This site asks a nanobody to cover a chemically mixed surface: a helix with small hydrophobic side chains, strands that expose backbone hydrogen-bonding groups, and scattered charges of both signs. The target is a flavin reductase like domain-containing protein from Actinomycetota.

Target sequence: MIDPVLKRSLGQMIKGVEVVGAHHEGVSRAFCSHWVTQVSFEEPIVMSSVSPKHDTYPLMVASGQFSVSILAGDQVDVGQYFSYPGRKFRYIADEYLDELPGSRLPVVRNCIAWLRCEIFQQMTMVDHELLFARVVEVGPGRLKEPPLLYSSRLGWRITGDKAREPGTSVRDALLERLAAAGFDAGPDDDGDDA

Starting nanobody: ELQLVESGGGLVQAGGSLTVSCAASGRSISTYFMAWSRQAPGKERELVAGIAPGGYTLYADTVKGRFTISRDNAKNTLYLQMNSLKPEDTAMYYCAAFTIGTTRTGGLLKYWGQGTQVTVSG

Predicted structure:
Amino acid sequence: MIDPVLKRSLGQMIKGVEVVGAHHEGVSRAFCSHWVTQVSFEEPIVMSSVSPKHDTYPLMVASGQFSVSILAGDQVDVGQYFSYPGRKFRYIADEYLDELPGSRLPVVRNCIAWLRCEIFQQMTMVDHELLFARVVEVGPGRLKEPPLLYSSRLGWRITGDKAREPGTSVRDALLERLAAAGFDAGPDDDGDDA
Amino acid sequence: ELQLVESGGGLVQAGGSLTVSCAASGRSISTYFMAWSRQAPGKERELVAGIAPGGYTLYADTVKGRFTISRDNAKNTLYLQMNSLKPEDTAMYYCAAFTIGTTRTGGLLKYWGQGTQVTVSG
């Protein structure tokens, strides 16, 4: 059993909300995941951490690929539906999903964007499998919509508020502090701006 | 090198039962996702059932409740028990094994058998 303070602390980690889908030889499954992340700049690599108890997992392995659908803030119902992994509710999944031509991967209708990911490596991490994949295809959708977010402390959230006051520069303030402390920051490398 | 050989196919009457087997050699099947797929003439190959290394099973909707996949790691053999057979179950049945490499360049590794014919007469 995890220490309660540790559990509460981990619960503050904000996560994206993505639906991970897979297809193999006429069978499709999907689940809502908070454990998908980009892990590389030089190549578009994502990692999906998946319990091998999900029906989607064996299809990911058998096909060597999966989809990631990035949910918009107005898609809480979709995130909730796929959080109860399909066994009871899969009969209405067609309401939420489109099928990609060729790969037949299920993707969420009207999502922000979907990614088709090809798996190249797997690592076992206790009770989950880490699947590392290259993003090989993207389908843009509602790219301007705010994404759906989640943490166990905050629940389902969307972005709404700016964290920085308009007309202020955190960078300039930090440079002033460096100068006051007697350091010359030098020229910045602007290649890594995101 | 993992090699897969199916057996046990044949002619069976509708409503009957049949077990097909897949004997593996060269490597243990215990670490692979093992599957049965089938292909009828003029149709695409479709997944019938799968079994993960940890024992979790997955079935196509059309066979769930009628078919049972199982694995015997000691005999290195995969089984498909088919009950309440219907004419639409008539197909060539293929054994398959899948795993993902542990190195960055390993990728998907997949192996297929040659198939065994199941014919269900009505």

All structures here are computed, as is each verdict on binding; nothing is measured. Numbering is sequential along each chain, without an antibody scheme.

At the start, the binder's CDR1 and CDR2 meet the target helix around Pro58, its CDR3 reaches the target strand from Ile119 to Gln122, and its framework holds target Glu25. Each design is made from the running best, and its swaps carry forward only where stated.

## G107D

The G107D variant is predicted to associate less readily than the start. Binder Gly107 makes a backbone hydrogen bond with target Phe120, whereas the aspartate design cannot be placed reliably. A charged side chain may obstruct that close approach of backbones.

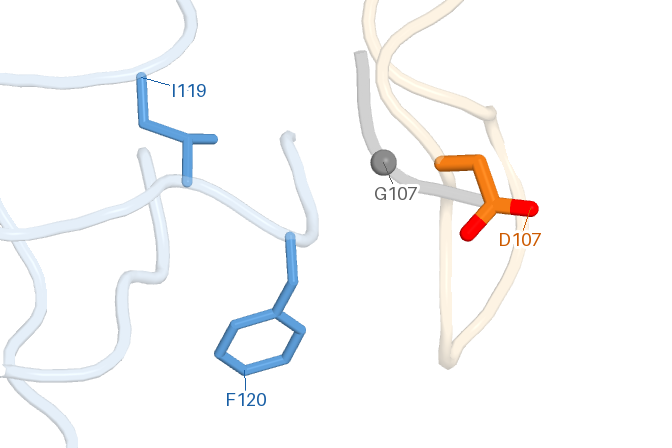
G107D beside target Ile119 and Phe120, with the old side chain gray, the new one orange and target residues blue. The close-ups each come from a single predicted structure, whose polar contacts are dashed; some don't hold up in repeat predictions, and the text doesn't count them.

## F33E/L108F

Swapping in F33E/L108F is expected to leave a far weaker binder. Binder Phe33 rests on target Pro58 and Ala62, and binder Leu108 on target Gly64; afterwards no dependable complex emerges. Burying a carboxylate against the nonpolar helix is a plausible cost, though the bulkier Phe108 may contribute.

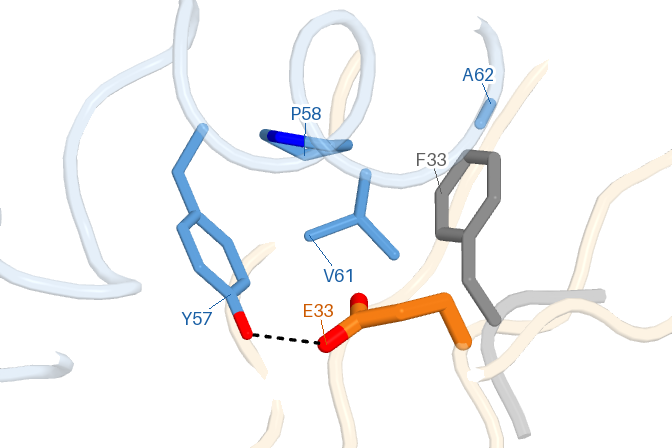
F33E beside target Tyr57, Pro58, Val61 and Ala62.

## I100V/T102F

With I100V/T102F, predicted binding weakens sharply. Binder Ile100 sits among target Val61, Ile119, Gln121 and Gln122, while binder Thr102 makes a backbone hydrogen bond to that Gln121. The variant's placement is uncertain. Valine may underfill the hollow, or phenylalanine may disturb the loop.

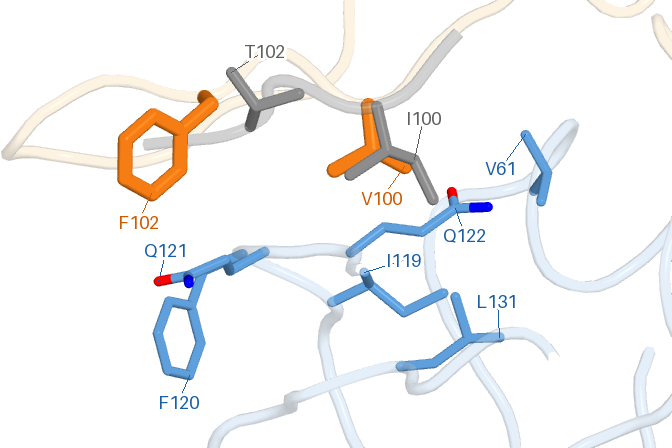
I100V/T102F beside target Val61 and Ile119 to Gln122.

## L58H/T103M

The L58H/T103M variant is modelled as associating far less readily, with no trustworthy bound arrangement. Binder Leu58 lies against target Asp55 and Leu59, while binder Thr103 only grazes target Phe120 and Gln121. Losing leucine's nonpolar contact seems the likelier cause, but neither swap is tested alone.

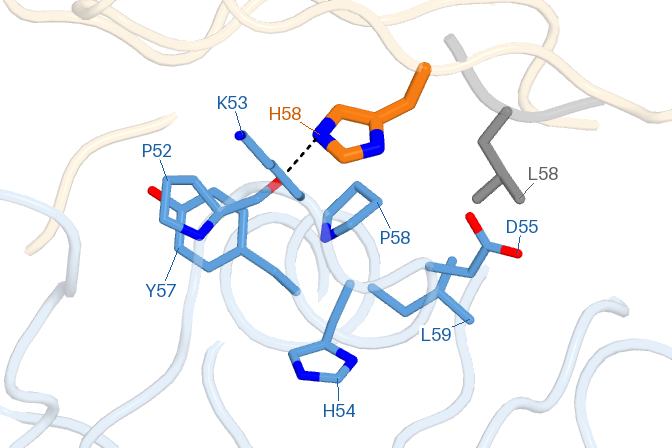
L58H beside target Asp55, Pro58 and Leu59.

## L58F/G101H

Swapping in L58F/G101H gives a weaker predicted binder, whose position on the target is unclear. Phenylalanine keeps binder position 58 hydrophobic but adds bulk by target Leu59. Histidine adds a ring where binder Gly101 skims target Phe120 to Gln122. Either could crowd the interface.

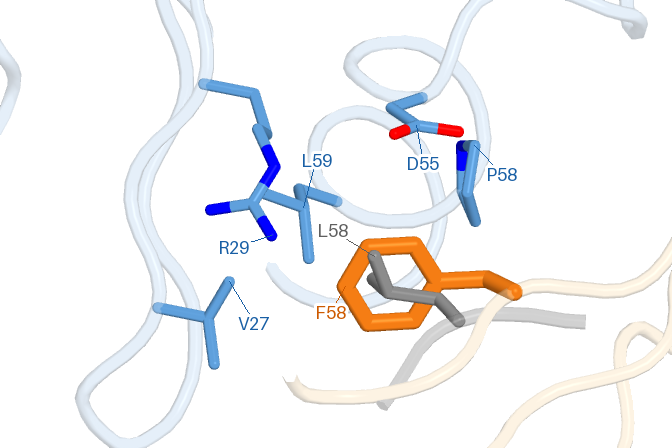
L58F beside target Val27, Asp55 and Leu59.

## L58N/G106F

With L58N/G106F, computed binding falls steeply and the complex is poorly defined. Asparagine brings a polar amide to the binder's contact with target Leu59. Phenylalanine replaces binder Gly106, which hardly reaches target Phe120 but may give CDR3 the flexibility it needs.

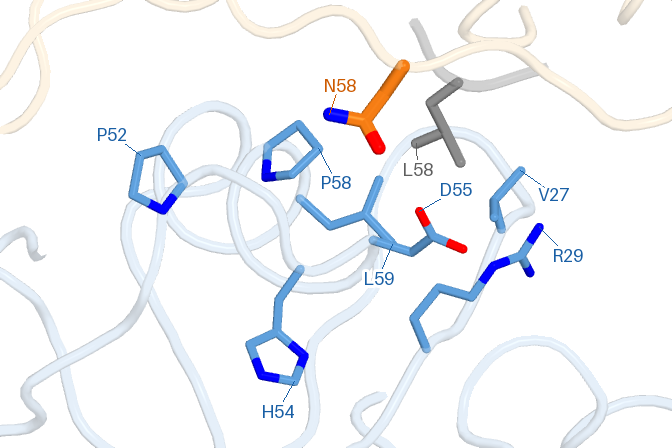
L58N beside target Asp55, Pro58 and Leu59.

## A52T

The A52T variant is predicted to associate far more readily. In the binder's CDR2, Ala52 makes no consistent target contact, whereas Thr52 reaches target Pro58. The slightly larger, branched side chain probably fills a gap against the proline ring. A52T carries forward in the new running best.

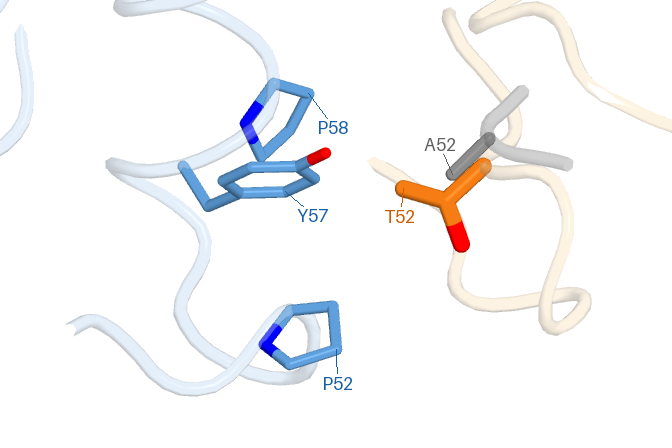
A52T beside target Pro52, Tyr57 and Pro58.

## F98Y/I100F

Swapping in F98Y/I100F is expected to weaken the binder. Its Tyr98 keeps phenylalanine's contacts with target His24 and Ala62 and adds a hydrogen bond to the histidine. Its Phe100 still meets target Val61 and Ile119 but loses Gln121 and Gln122. Neighbouring backbone hydrogen bonds to those glutamines also go, suggesting that the larger ring pushes CDR3 off the strand.

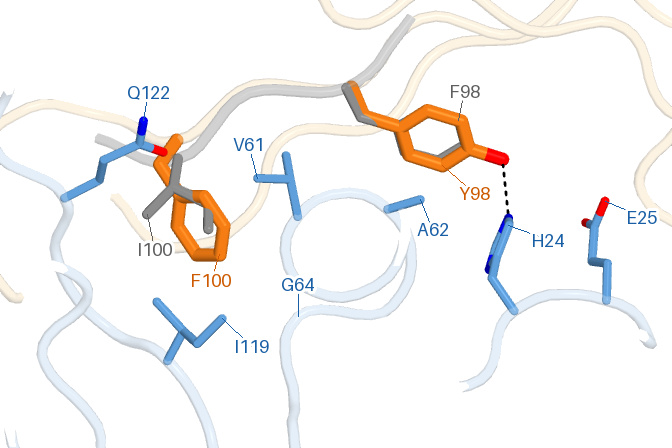
F98Y/I100F beside target His24, Val61, Ala62 and Ile119.

## F98Y/L109Q

With F98Y/L109Q, predicted binding improves. Binder Tyr98 again adds a hydrogen bond to target His24 while keeping the ring contacts, although binder Leu47 loses touch with that histidine. Neither leucine nor glutamine at binder position 109 steadily contacts the target. The hydroxyl is a plausible source of the gain, but an indirect effect of Gln109 remains possible. Both swaps carry forward.

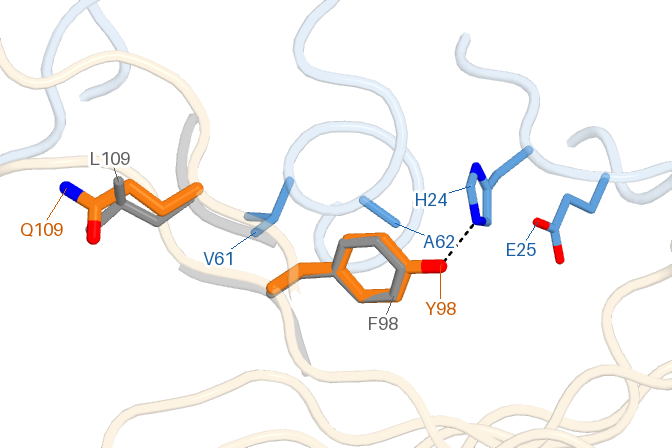
F98Y/L109Q with target His24, Glu25, Val61 and Ala62.

## T103N/R104L

The T103N/R104L variant is computed to associate less readily. Binder position 103 brushes target Phe120 and Gln121 as before. Binder Leu104 keeps arginine's contact with that phenylalanine and removes a positive charge near target Arg134. These contacts do not explain the decline.

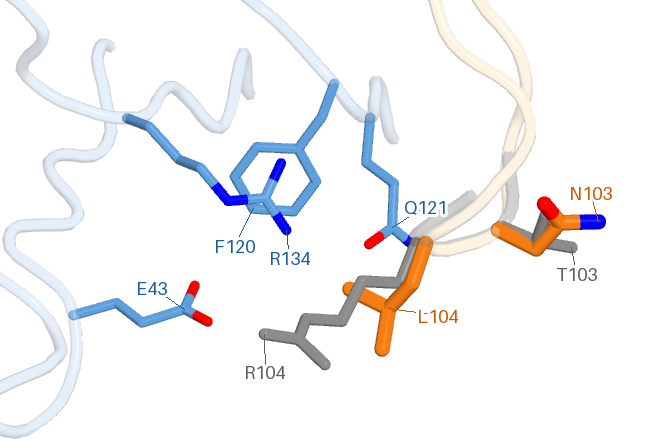
T103N/R104L beside target Glu43, Phe120, Gln121 and Arg134.

## T52L/I100L

Swapping in T52L/I100L leaves a much weaker predicted binder. Its Leu52 extends the contact with target Pro58 to Pro52 and Tyr57, but its Leu100 retains only target Val61. Binder Gly101, Thr102 and Gly107 all lose their backbone hydrogen bonds to the target strand. Leucine and isoleucine are isomers, so the branch point at position 100 may matter, although Leu52 could also shift the binder.

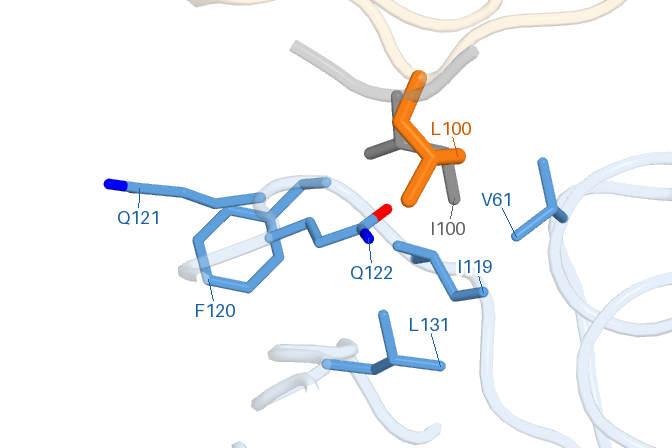
I100L beside target Val61 and Ile119 to Gln122.

## L58K/G106Y

With L58K/G106Y, modelled binding weakens greatly, and no reliable placement is found. Lysine puts a charge where binder Leu58 meets target Asp55 and Leu59, and any attraction to the aspartate appears insufficient. Tyrosine in place of binder Gly106 may also strain the loop near target Phe120.

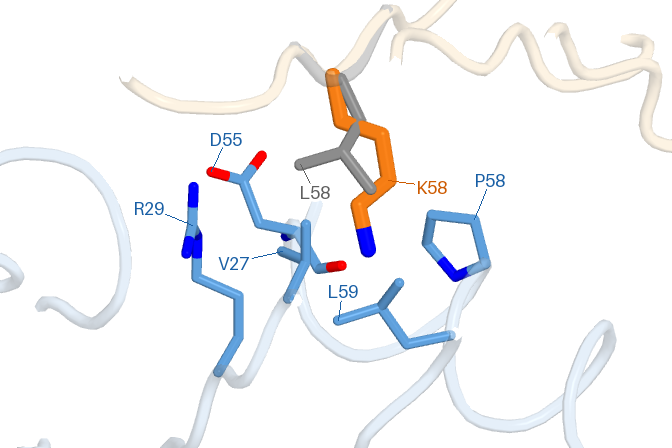
L58K laid onto the earlier design's pose, beside target Arg29, Asp55 and Leu59.

## Y98L

The Y98L variant is predicted to associate far less readily. Binder Leu98 still touches target Ala62 but gives up tyrosine's packing and hydrogen bond with target His24. New contacts from binder Leu47 to that histidine and binder Leu58 to target Pro58 do not compensate. This lone swap suggests that the histidine needs an aromatic partner.

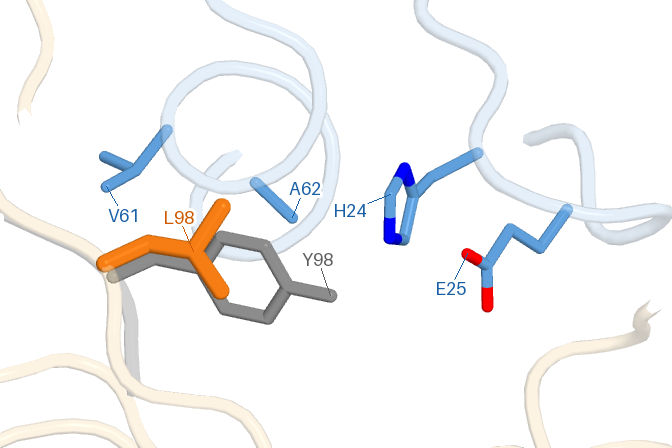
Y98L beside target His24, Glu25, Val61 and Ala62.

## T52F/I100V

Swapping in T52F/I100V is expected to give a far weaker binder, with no well-defined complex. Phenylalanine may be too large for the space binder Thr52 occupies against target Pro58. Valine shortens the binder side chain that bridges target Val61 and Ile119. Their shares of the loss cannot be separated.

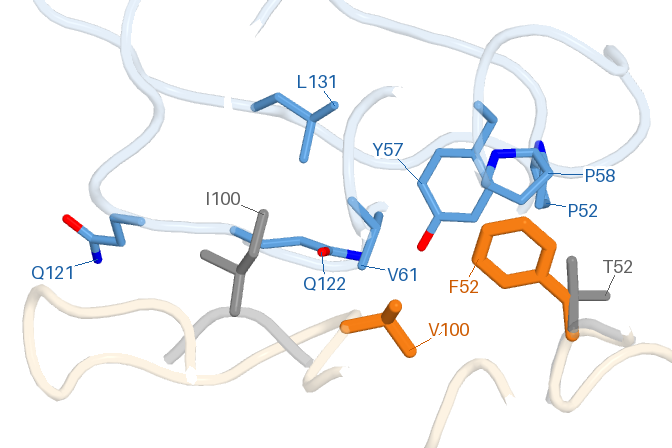
T52F/I100V laid onto the earlier design's pose, beside target Pro58, Val61 and Gln122.

## F33L/L58V

With F33L/L58V, computed binding improves. Binder Leu33 keeps target Pro58 and Ala62 and adds Val61. Binder Val58 keeps target Asp55 and Leu59 and adds Pro58. Binder Tyr56 also reaches target Pro52, though binder Lys64 nears the like-charged target Arg87. Together, the smaller hydrophobic side chains seem to let the helix settle closer. Both swaps carry forward.

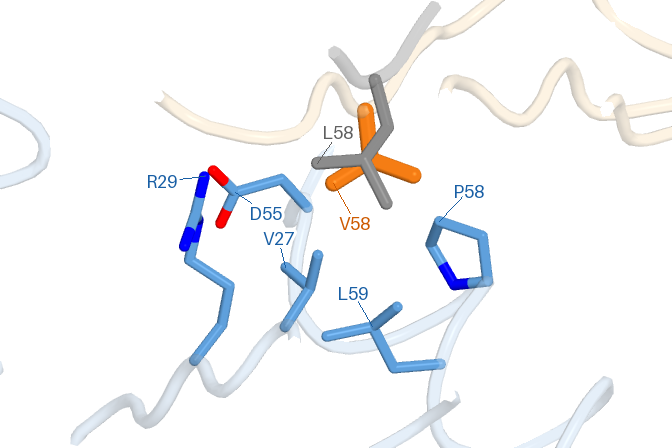
L58V beside target Asp55, Pro58 and Leu59.

## T102L/G107I

The T102L/G107I variant is modelled as associating less readily. The backbone hydrogen bonds from binder Thr102 and Gly107 to target Gln121 and Phe120 disappear, and neither replacement holds a lasting contact. Binder Gly101 and Arg104 lose partners too, as though the added bulk peels CDR3 away.

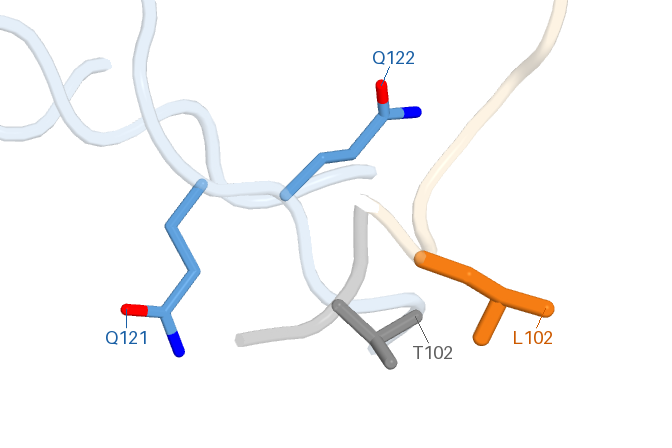
T102L beside target Gln121 and Gln122.

## Y59N/R104N

Swapping in Y59N/R104N leaves a predicted binder about as good as the running best, which stays unchanged. Binder Asn59 preserves the backbone hydrogen bond to target Arg29. Binder Asn104 stays on target Phe120 and loses arginine's salt bridge with Glu43, but sheds the repulsion from Arg134 and gains a backbone hydrogen bond to Gln121. These effects may cancel.

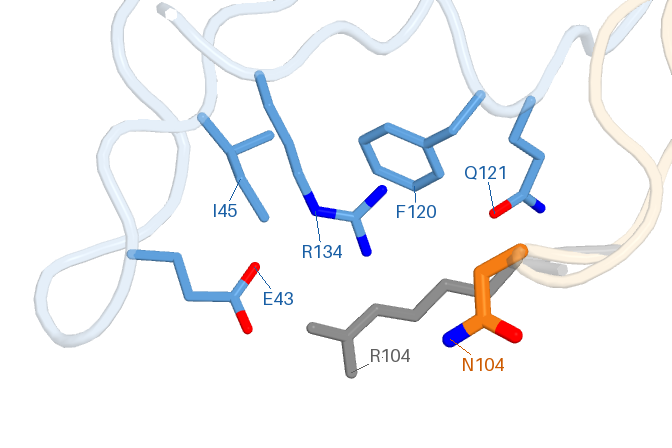
R104N beside target Glu43, Phe120, Gln121 and Arg134.

## Y98L/G101I

With Y98L/G101I, predicted binding drops sharply. Binder Leu98 again loses target His24. Binder Ile101 gives up glycine's backbone hydrogen bond with target Gln122 and merely brushes Phe120, while binder Ile100 and Thr102 also lose contacts. Y98L is already costly alone, so the share owed to Ile101 is uncertain.

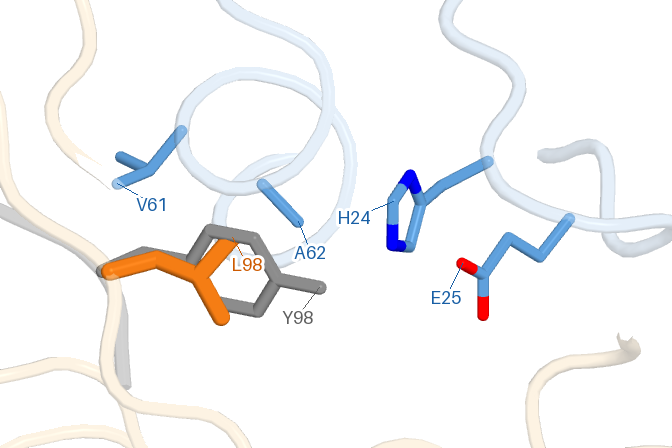
Y98L with target His24, Glu25, Val61 and Ala62.

## The overall best

The best design carries F33L/A52T/L58V/F98Y/L109Q. It is predicted to bind far better than the start, with a confidently modelled interface.

Final nanobody: ELQLVESGGGLVQAGGSLTVSCAASGRSISTYLMAWSRQAPGKERELVAGITPGGYTVYADTVKGRFTISRDNAKNTLYLQMNSLKPEDTAMYYCAAYTIGTTRTGGLQKYWGQGTQVTVSG

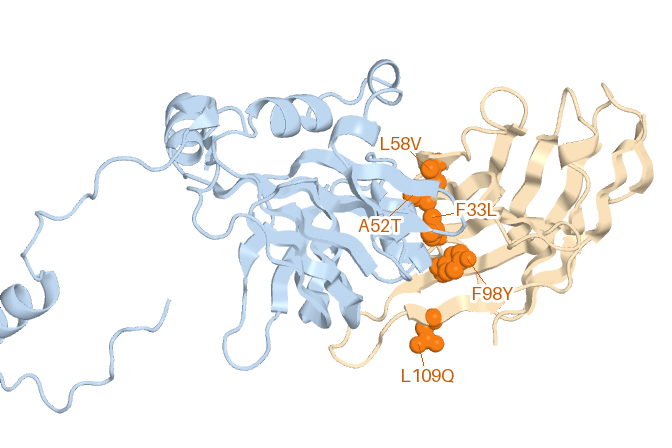
The whole final complex, with the target pale blue, the binder pale orange and side chains that differ from the start as orange spheres.

## What this target wants

Against the target helix from Pro58 to Ala62, the predictions favor modest, largely nonpolar binder side chains: Leu33, Thr52 and Val58. Only threonine's benefit is shown in isolation. Designs with a charge at 33, bulk at 52, or a polar, charged or aromatic residue at 58 fare worse, though each carries a second swap.

In the binder's CDR3, they favor an aromatic ring at 98, preferably a tyrosine that can hydrogen bond to target His24, and isoleucine at 100 between helix and strand. Binder Gly101, Thr102 and Gly107 hold that strand through backbone hydrogen bonds, so larger side chains there, or at Gly106, are best avoided. The charge on binder Arg104 appears dispensable.

The binder's framework completes the modelled interface, with Ser37, Arg45 and Leu47 around target Glu25, and Asp61 paired with target Arg29. These positions are never varied, so the case for keeping them rests on their contacts alone.